# Interface replacements in a minibinder against a Marinimicrobia phosphatase

The target was a phosphatase from a Marinimicrobia bacterium.

Target sequence: MYNTNIKALLFDMDGVTIDSEKLYSKTEPYILKKYGINFDQEDWSLIKGCTEKQFYDHVFKKFSPKIDRNTLINESKDFLKKIFSQELVYMNGFKQIHDKYREKYKFILVTSTGPELMNHIDKVLSIRKMFDFTFDSSDTDKHKPDPEPYLNAINKLGLASSECVVIEDSIQGVSSGKAAGCFVVALLGTLDEKLLKEADMHISSLHELSKIL

Starting minibinder sequence: GLEEFVAAAEKIVEEQEEAARKGEPKSIEDFRKLLKEKRKELKEAFDKYVEEAEKATGSPDVLASPDGQKAALIYIQAHARLQQAYEKFAKANQ

Predicted structure:
């Protein structure tokens, strides 16, 4: 009949496996307020979609806070880790999909997160035990949207790209999975569906993976 | 409906598999371009099925239906076969 040859599910981490996006959004306003930096609507509009460097460049150019730049950046990271310790949970539906399918498919994590934060997340959630293999930014020379992060994982498993499904929520991640030759499912949330149109399928919840597994 | 999508998907896949068997186009770069076009055709056929099924039923969750689930599985299988044809071509032309 109609059978797929899926053997592995390759998950992105932030916004796909763990519900971290809202926690990143808490860190910026808290840290700014602590040092007397009060963004108005124009400030938020200017930094929307900007790089981390551009964000801190704007802060220091406009507000000239008395704190050292590296100290502010490090304090922001430390605060993020505290928030993760208190509030980080798995994405809705992830545990259910894992429980239902962990015996049928290999579960693989492929993240652009560095090993330091990955280790902290693992302390909080024991996230590595949910996967047969985990790959962080230190496991690859080229990063998303390059296909290398996903190809490294696929090659480690001894699989073909045609046997793998990638679950992503970002433009760079969708492009990476597609370039690796995988079927890519985009999880909708923070980005407009039109921005993720390269994906082969769009879902609104991880529970919907059961429709294709 | 579903029968029309199944027929379209099979034709798209068979064309890529035939291209791989013939070794045409000769370059891996050109074969990759053909694969991209076939994937686009396949996605367009699937999206057309979904759109027509939504219109016919008035339901936005077409893929929850038995026919919708069959269409999704066929779509994934077709995608895998397109990729397999590329992998065979690429291996033969290393």
């Amino acid at each position: 009949m109609y059978n797929t040859n899926i053997k592995a599910l390759l998950f992105d981490m932030d916004g796909v496996t763990i519900d971290s996006e809202k926690l990143y959004s808490k860190t910026e306003p808290y840290i700014l307020k602590k040092y007397g930096i009060n963004f108005d609507q124009e400030d938020w509009s200017l930094i929307k979609g900007c790089t981390e460097k551009q964000f801190y460049d704007h802060v220091f150019k406009k507000f000239s806070p008395k704190i050292d730049r590296n100290t502010l950046i490090n304090e922001s990271k430390d605060f993020l880790k505290k928030i993760f310790s208190q509030e980080l949970v798995y994405m809705n539906g992830f545990k259910q999909i894992h429980d239902k399918y962990r015996e049928k498919y290999k579960f693989i994590l492929v993240t652009s997160t560095g090993p330091e934060l990955m280790n902290h997340i693992d302390k909080v959630l024991s996230i590595r035990k949910m996967f047969d293999f985990t790959f962080d930014s230190s496991d690859t020379d080229k990063h998303k949207p390059d296909p290398e992060p996903y190809l490294n994982a696929i090659n480690k498993l001894g699989l073909a790209s045609s046997e793998c499904v990638v679950i992503e929520d970002s433009i760079q991640g969708v492009s990476s999975g597609k370039a690796a030759g995988c079927f890519v499912v985009a999880l909708l949330g923070t980005l407009d569906e039109k921005l993720l149109k390269e994906a082969d399928m769009h879902i609104s919840s991880l529970h919907e993976l059961s429709k294709i597994l | 409906g579903l029968e029309e999508f199944v027929a379209a998907a099979e034709k798209i896949v068979e064309e890529q598999e035939e291209a791989a068997r013939k070794g045409e186009p000769k370059s891996i770069e050109d074969f990759r371009k053909l694969l991209k076009e076939k994937r686009k055709e396949l996605k367009e056929a699937f999206d057309k099925y979904v759109e027509e099924a939504e219109k016919a039923t008035g339901s936005p969750d077409v893929l929850a239906s038995p026919d919708g689930q069959k269409a999704a599985l066929i779509y994934i299988q077709a995608h895998a076969r397109l990729q397999q044809a590329y992998e065979k071509f690429a291996k033969a032309n290393q």

All structures and binding changes below were predicted computationally for each variant, not measured.

## Helices 2 and 3 and the surface around target Phe183

Round 1 made four replacements in the binder: Phe46 to Met, Gln69 to Tyr, Gln84 to His and Glu87 to Asp. Predicted affinity decreased sharply, and the starting design remained the current lead. Phe46, in helix 2, had rested against target Met201. In helix 3, Glu87 had hydrogen-bonded to the backbone of target Ser161, while Gln69 and Gln84 only grazed the target. Losing an aromatic ring or shortening the acidic side chain may have mattered, but the variant had no reliable modelled complex, and no replacement could be singled out.

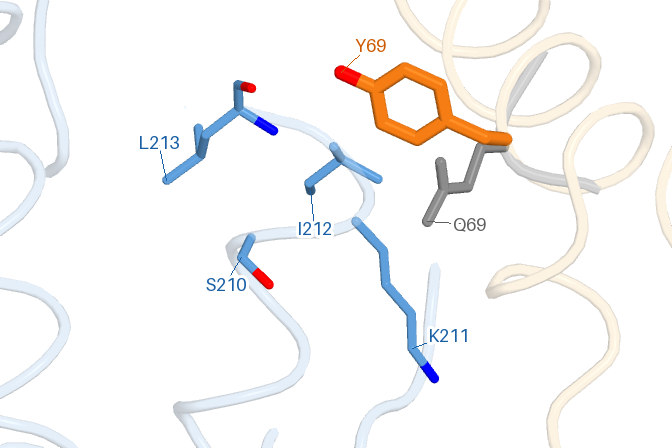
Gln69 to Tyr is overlaid on the earlier pose near target Lys211 and Ile212, with the old side chain gray, the new one orange and target residues blue. Here and below, any dashes link polar atoms that lie close in one sampled model; the text follows the consensus of the predictions, so the two can differ.

Round 2 combined Arg39 to Lys in helix 2 with Tyr75 to Phe, Gln77 to Phe and His79 to Leu in helix 3. The variant was a far poorer predicted binder and was discarded. Arg39, Tyr75 and Gln77 had formed hydrogen bonds to the target backbone at Gly181, Asp200 and Asn3, respectively, and His79 had lain against target Cys182 and Phe183. The new contacts were uncertain, but Phe and Leu side chains cannot make such bonds, so the set may have removed too many polar groups at once.

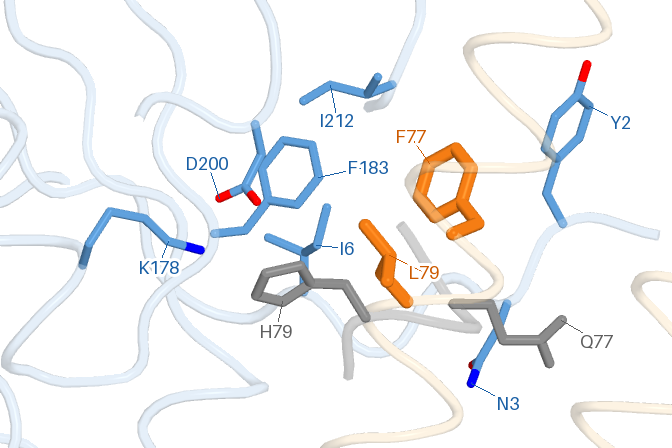
Gln77 to Phe and His79 to Leu are shown with target Tyr2, Asn3, Lys178 and Phe183.

In round 3, the binder's replacements were Leu63 to Glu, Gln69 to Asp, Tyr75 to Arg and Glu87 to Gln. The predicted effect was strongly negative, and none was kept. Leu63, in the loop before helix 3, and Gln69 had only brushed target Lys211, whereas Tyr75 had covered target Phe183, Asp200 and Met201. A flexible, charged Arg might have suited that partly hydrophobic patch less well than a ring, although its effect was not isolated and the variant could not be placed with confidence.

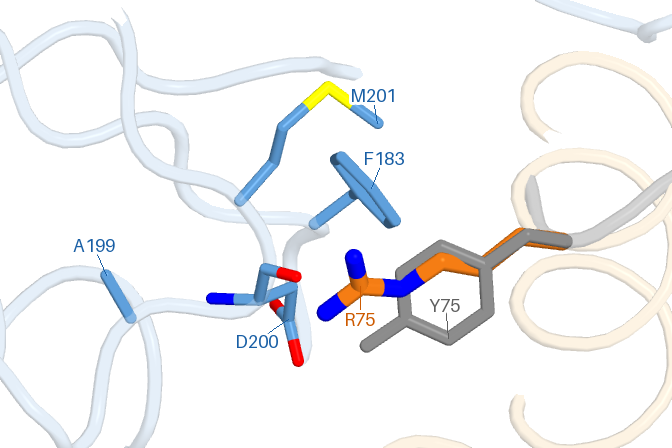
Tyr75 to Arg is overlaid on the earlier pose beside target Phe183, Asp200 and Met201.

Round 4 changed binder His79 to Tyr. This was predicted to boost binding greatly, and the variant became the current lead. Tyr79 retained the packing against target Cys182 and Phe183, extended it to Asp200, and formed hydrogen bonds to Lys178 and the Cys182 backbone. Its longer, hydroxyl-tipped side chain apparently reached polar partners that His had missed while still offering an aromatic face. Elsewhere, binder Gln69 and Ala72 settled against target Lys211 and Ile212, and Glu87 gained a hydrogen bond to the backbone of target Ser162.

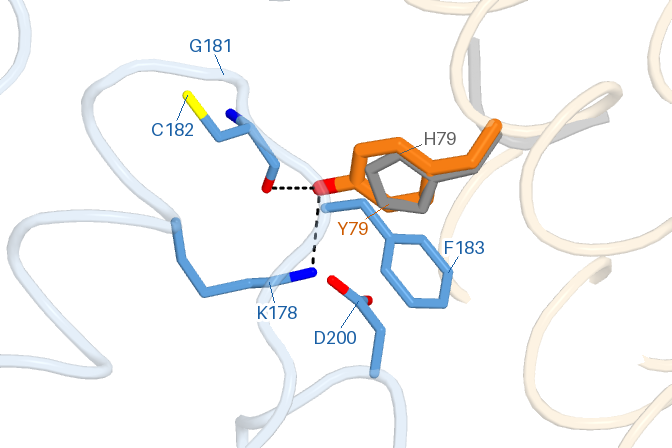
His79 to Tyr is shown among target Lys178, Cys182, Phe183 and Asp200.

Round 5 altered helix 3 with Gln69 to Asn, Ile74 to Met, Tyr79 to Glu and Ala80 to Ile. A large decrease in predicted affinity followed, so the current lead stood. Gln69, Ile74 and Ala80 had contacted target Lys211, Tyr2 and Ser162, respectively. Glu79 could in principle have paired with target Lys178, but it lacked a ring to lay against Phe183, and the branched Ile80 may have crowded a site that fitted Ala. Without a dependable pose, both explanations remained tentative.

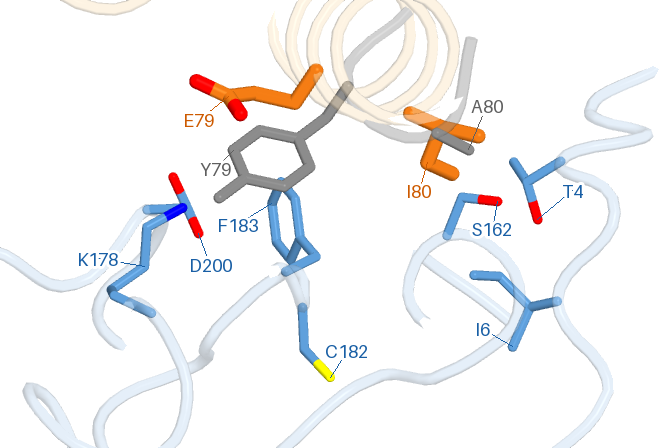
Tyr79 to Glu and Ala80 to Ile appear with target Ser162, Lys178, Cys182 and Phe183.

Round 6 brought together Arg39 to Lys, Leu63 to Pro, Ala72 to Leu and Tyr79 to Leu in the binder. The set was expected to reduce affinity severely and was dropped. Arg39 had bonded to the backbone of target Gly181, while Leu63 and Ala72 had sat against target Lys211 and Ile212. Leu79 could not reproduce the hydrogen bonds of Tyr, Pro may have distorted the loop, and Leu72 may have been too bulky. No trustworthy complex emerged to distinguish these possibilities.

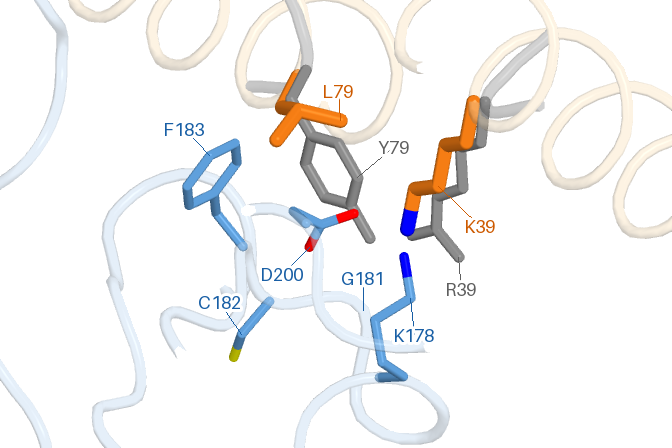
Tyr79 to Leu and Arg39 to Lys are overlaid on the earlier pose near target Lys178, Gly181 and Phe183.

## The target's N-terminal loop

Round 7 tested binder Gln77 to Phe alone. Predicted affinity decreased, and Gln was retained. In the current lead, Gln77 had hydrogen-bonded to the backbone of target Tyr2 and packed against Tyr2 and Thr4, whereas Phe77 merely skimmed Thr4. The rigid ring seemed to fit this loop less well than the flexible amide. Binder Asp61 also lost its salt bridge to target Lys211, although Leu63 gained contact with target Ile212.

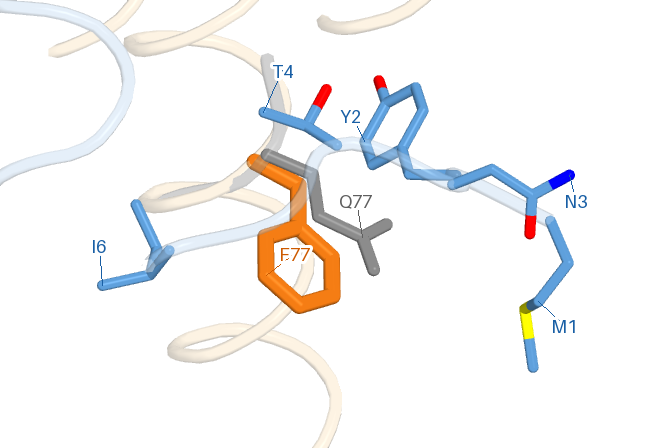
Gln77 to Phe is shown beside target Tyr2, Asn3 and Thr4.

Round 8 changed the same residue, Gln77, to Met. The result was a poorer predicted binder and was not carried forward. Met77 lay along target Tyr2, Asn3 and Thr4 but made no hydrogen bond, and binder Arg39 lost its bond to the backbone of target Gly181. Nonpolar packing therefore appeared to be an inadequate substitute for a polar side chain here.

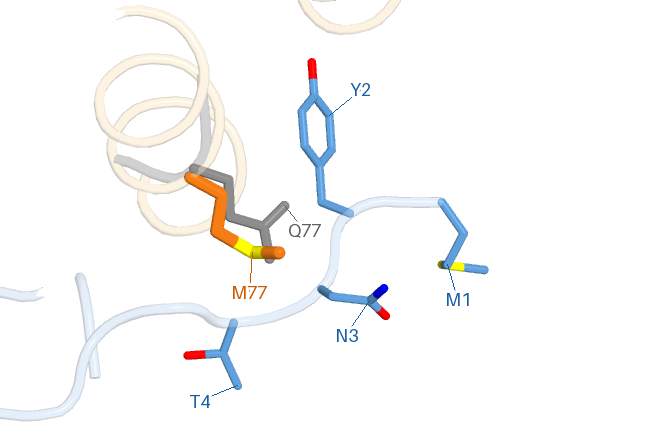
Gln77 to Met is drawn with target Met1, Tyr2, Asn3 and Thr4.

## Helix 1 and the middle of helix 3

In round 9, the replacement was Ala20 to Lys in binder helix 1. The predicted effect was positive, and this variant, which also carried Tyr79, became the current lead. Neither Ala20 nor Lys20 touched the target consistently. Binder Leu63 and Glu87 gained packing against target Ile212 and Ser162, while Asp61 lost its salt bridge to target Lys211 and came near the similarly charged Glu208. These mixed shifts did not explain the gain.

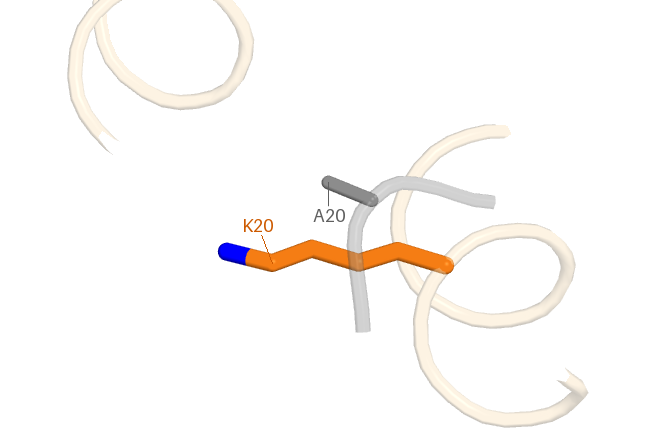
Ala20 to Lys is shown with no target residue close enough to draw.

Round 10 returned binder Tyr79 to His. The reversal was predicted to diminish binding greatly, and Tyr stayed. Tyr79 had bonded to target Lys178 and the Cys182 backbone while covering Phe183 and Asp200, and the His variant had no well-defined position on the target. Together with round 4, this suggested that the reach and hydroxyl of Tyr mattered in these sequence backgrounds.

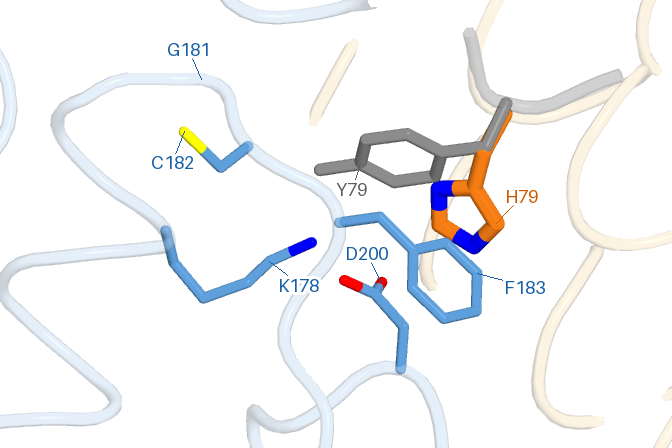
Tyr79 to His is shown among target Lys178, Cys182, Phe183 and Asp200.

Round 11 changed Arg81 to His in binder helix 3. Predicted affinity was essentially unchanged, and the replacement was not adopted. Arg81 had made no persistent contact, whereas His81 leaned against target Tyr2. Binder Ile74 and Ile76 also picked up contacts with target Met1 and Met201, so additional packing did not by itself improve the prediction.

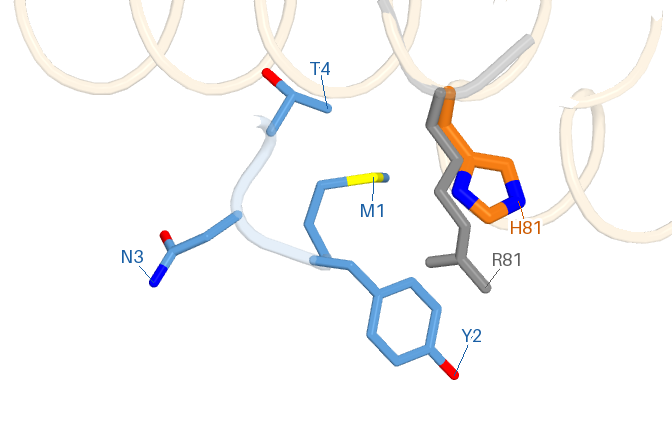
Arg81 to His appears beside target Met1, Tyr2, Asn3 and Thr4.

Round 12 repeated Gln77 to Phe, now in the binder carrying Lys20. The predicted effect was again negative, leaving the current lead in place. Here Gln77 had only lightly touched target Tyr2 and Thr4, while Phe77 packed against Asn3 and Thr4, and binder Leu63 gained contact with target Glu208. The contacts did not account for this decrease, and a lost hydrogen bond could thus not be the whole explanation at position 77.

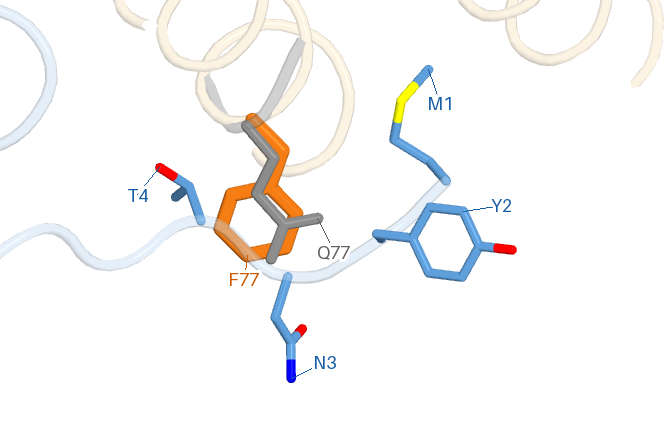
Gln77 to Phe is drawn next to target Met1, Tyr2, Asn3 and Thr4.

## The central patch and its charged flanks

Round 13 combined Glu54 to Arg in binder helix 2 with Leu73 to Arg, Tyr75 to His and Tyr79 to His in helix 3. Predicted affinity increased, and all four entered the current lead. Glu54 had lacked a stable partner, but Arg54 formed a salt bridge with target Glu193. Where Leu73 had grazed target Ile212, Arg73 packed against it and hydrogen-bonded to the Lys211 backbone. Binder Arg39 also gained a bond to the backbone of target Lys178, and Lys43 and Leu63 met target Glu198 and Glu208.

Both histidines kept a ring against target Phe183 but lacked the hydrogen bonds of the tyrosines. Because Tyr79 to His alone had been strongly unfavorable in round 10, its cost evidently depended on, or was outweighed by, the other replacements. The new arginine contacts were a plausible source of compensation, but this round did not separate their contributions.

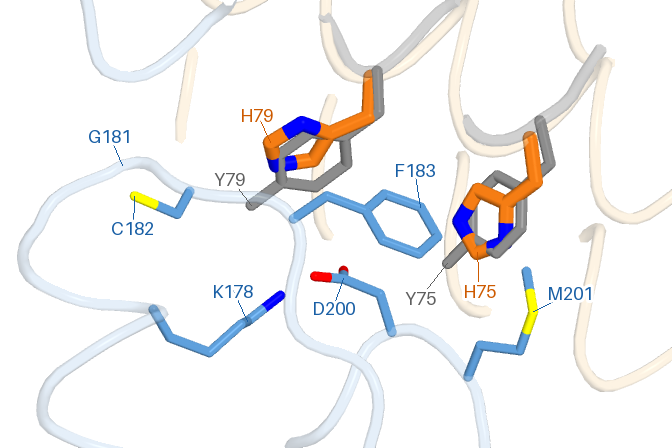
Tyr79 to His and Tyr75 to His are shown with target Cys182, Phe183, Asp200 and Met201.

Round 14 changed Arg39 to Trp in binder helix 2. The predicted effect was about neutral, and Arg was kept. Arg39 had touched target Gly181 and bonded to the Lys178 backbone, at the price of bringing two positive charges close. Trp39 packed against both residues with neither the bond nor the repulsion. Binder His79 gained a hydrogen bond to target Lys178 while Lys43 lost its packing against target Glu198, so gains and losses may have cancelled.

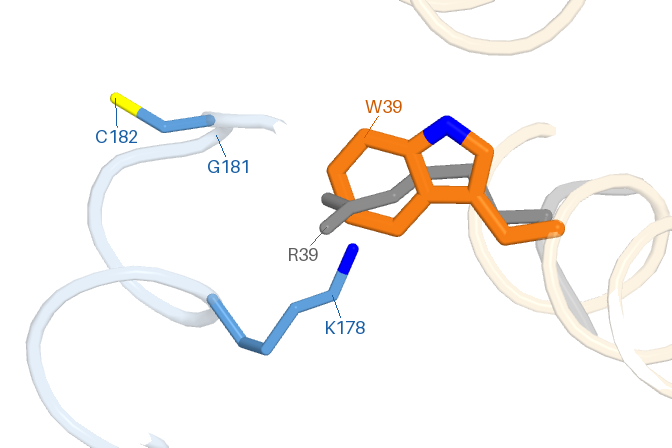
Arg39 to Trp is shown beside target Lys178, Gly181 and Cys182.

Round 15 tested binder Arg54 to Phe. This gave a much poorer predicted binder, which was set aside. Phe could not replace the salt bridge between Arg54 and target Glu193, and the variant's placement became uncertain. Since Glu at this position had made no lasting contact, a positive charge appeared to be the useful feature.

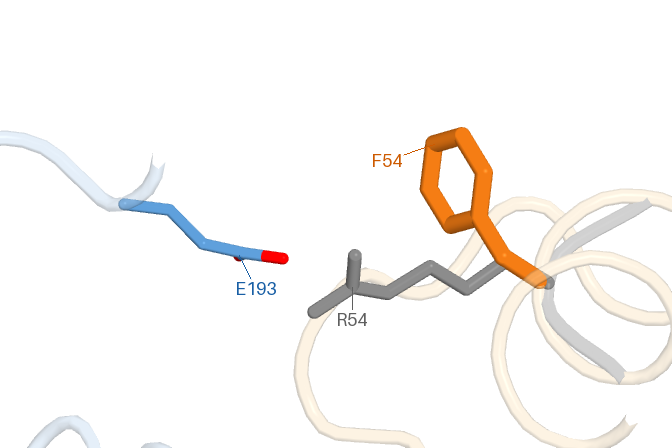
Arg54 to Phe is overlaid on the earlier pose near target Glu193.

In round 16, the binder loop received Leu63 to Gln. Predicted affinity fell steeply, and Leu was retained. Leu63 had nestled against Glu208 and Ile212 in the target's C-terminal helix. No reliable contacts could be assigned to Gln63, but its polar amide was probably a poor partner for the hydrophobic Ile212.

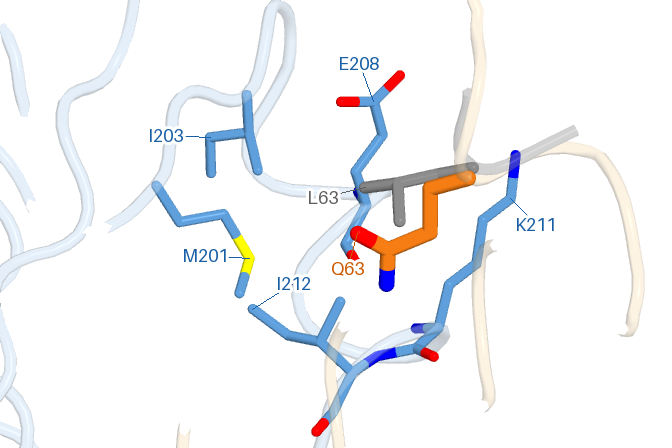
Leu63 to Gln is overlaid on the earlier pose with target Glu208, Lys211 and Ile212.

Round 17 changed Lys43 to Tyr in binder helix 2. The replacement was expected to reduce affinity greatly and was not kept. Lys43 had hydrogen-bonded to the backbone of target Lys197 and lain against Glu198. A flexible, positive side chain plausibly suited this acidic spot better than a bulky neutral ring, although the variant yielded no convincing pose in which to check this.

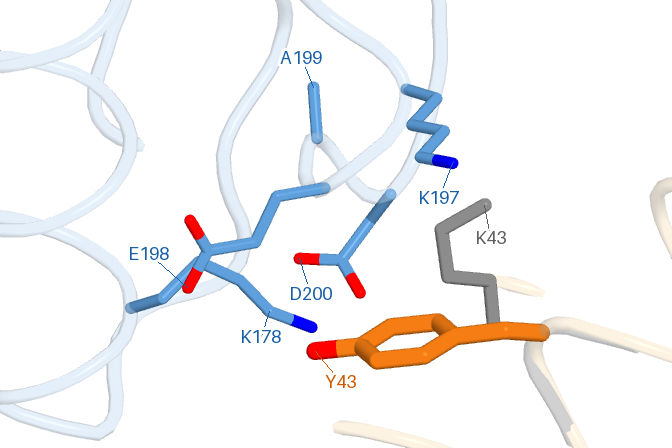
Lys43 to Tyr is overlaid on the earlier pose beside target Lys197 and Glu198.

## The interface as a whole

The best predicted binder was the lead from round 13, which far surpassed the starting design. It carried Ala20 to Lys, Glu54 to Arg, Leu73 to Arg and Tyr75 to His, with position 79 back at its original His, and its interface was modelled with confidence.

Final sequence: GLEEFVAAAEKIVEEQEEAKRKGEPKSIEDFRKLLKEKRKELKEAFDKYVEEARKATGSPDVLASPDGQKAARIHIQAHARLQQAYEKFAKANQ

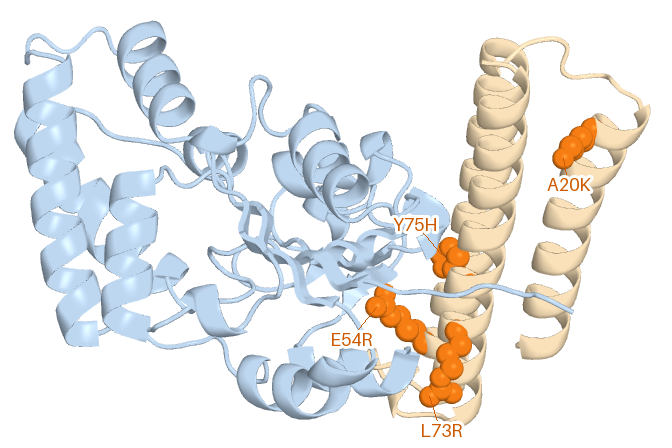
The final complex is shown with the target pale blue, the binder pale orange and the side chains that differ from the start as orange spheres.

At the center, the predictions favored rings at binder positions 75 and 79 against target Phe183. Tyr79 was strongly preferred in single replacements, although His served in the final combination. Around these rings, binder Phe46, Ala72 and Ile76 covered a hydrophobic surface including target Met201 and Ile212, and Gln83 and Glu87 met target Ser161 and Ser162. None of those five was tested alone.

On the flanks, the predictions favored positive side chains at binder positions 54 and 43, facing target Glu193 and Glu198, and hydrophobic Leu63 against target Ile212. Arg73 was favored only as part of a set, Lys20 helped without an evident contact, and position 39 accepted either Arg or Trp. The choices to avoid, by these predictions, were aromatic rings in place of the charges at 43 and 54, polar Gln at 63, and nonpolar Phe or Met in place of Gln77.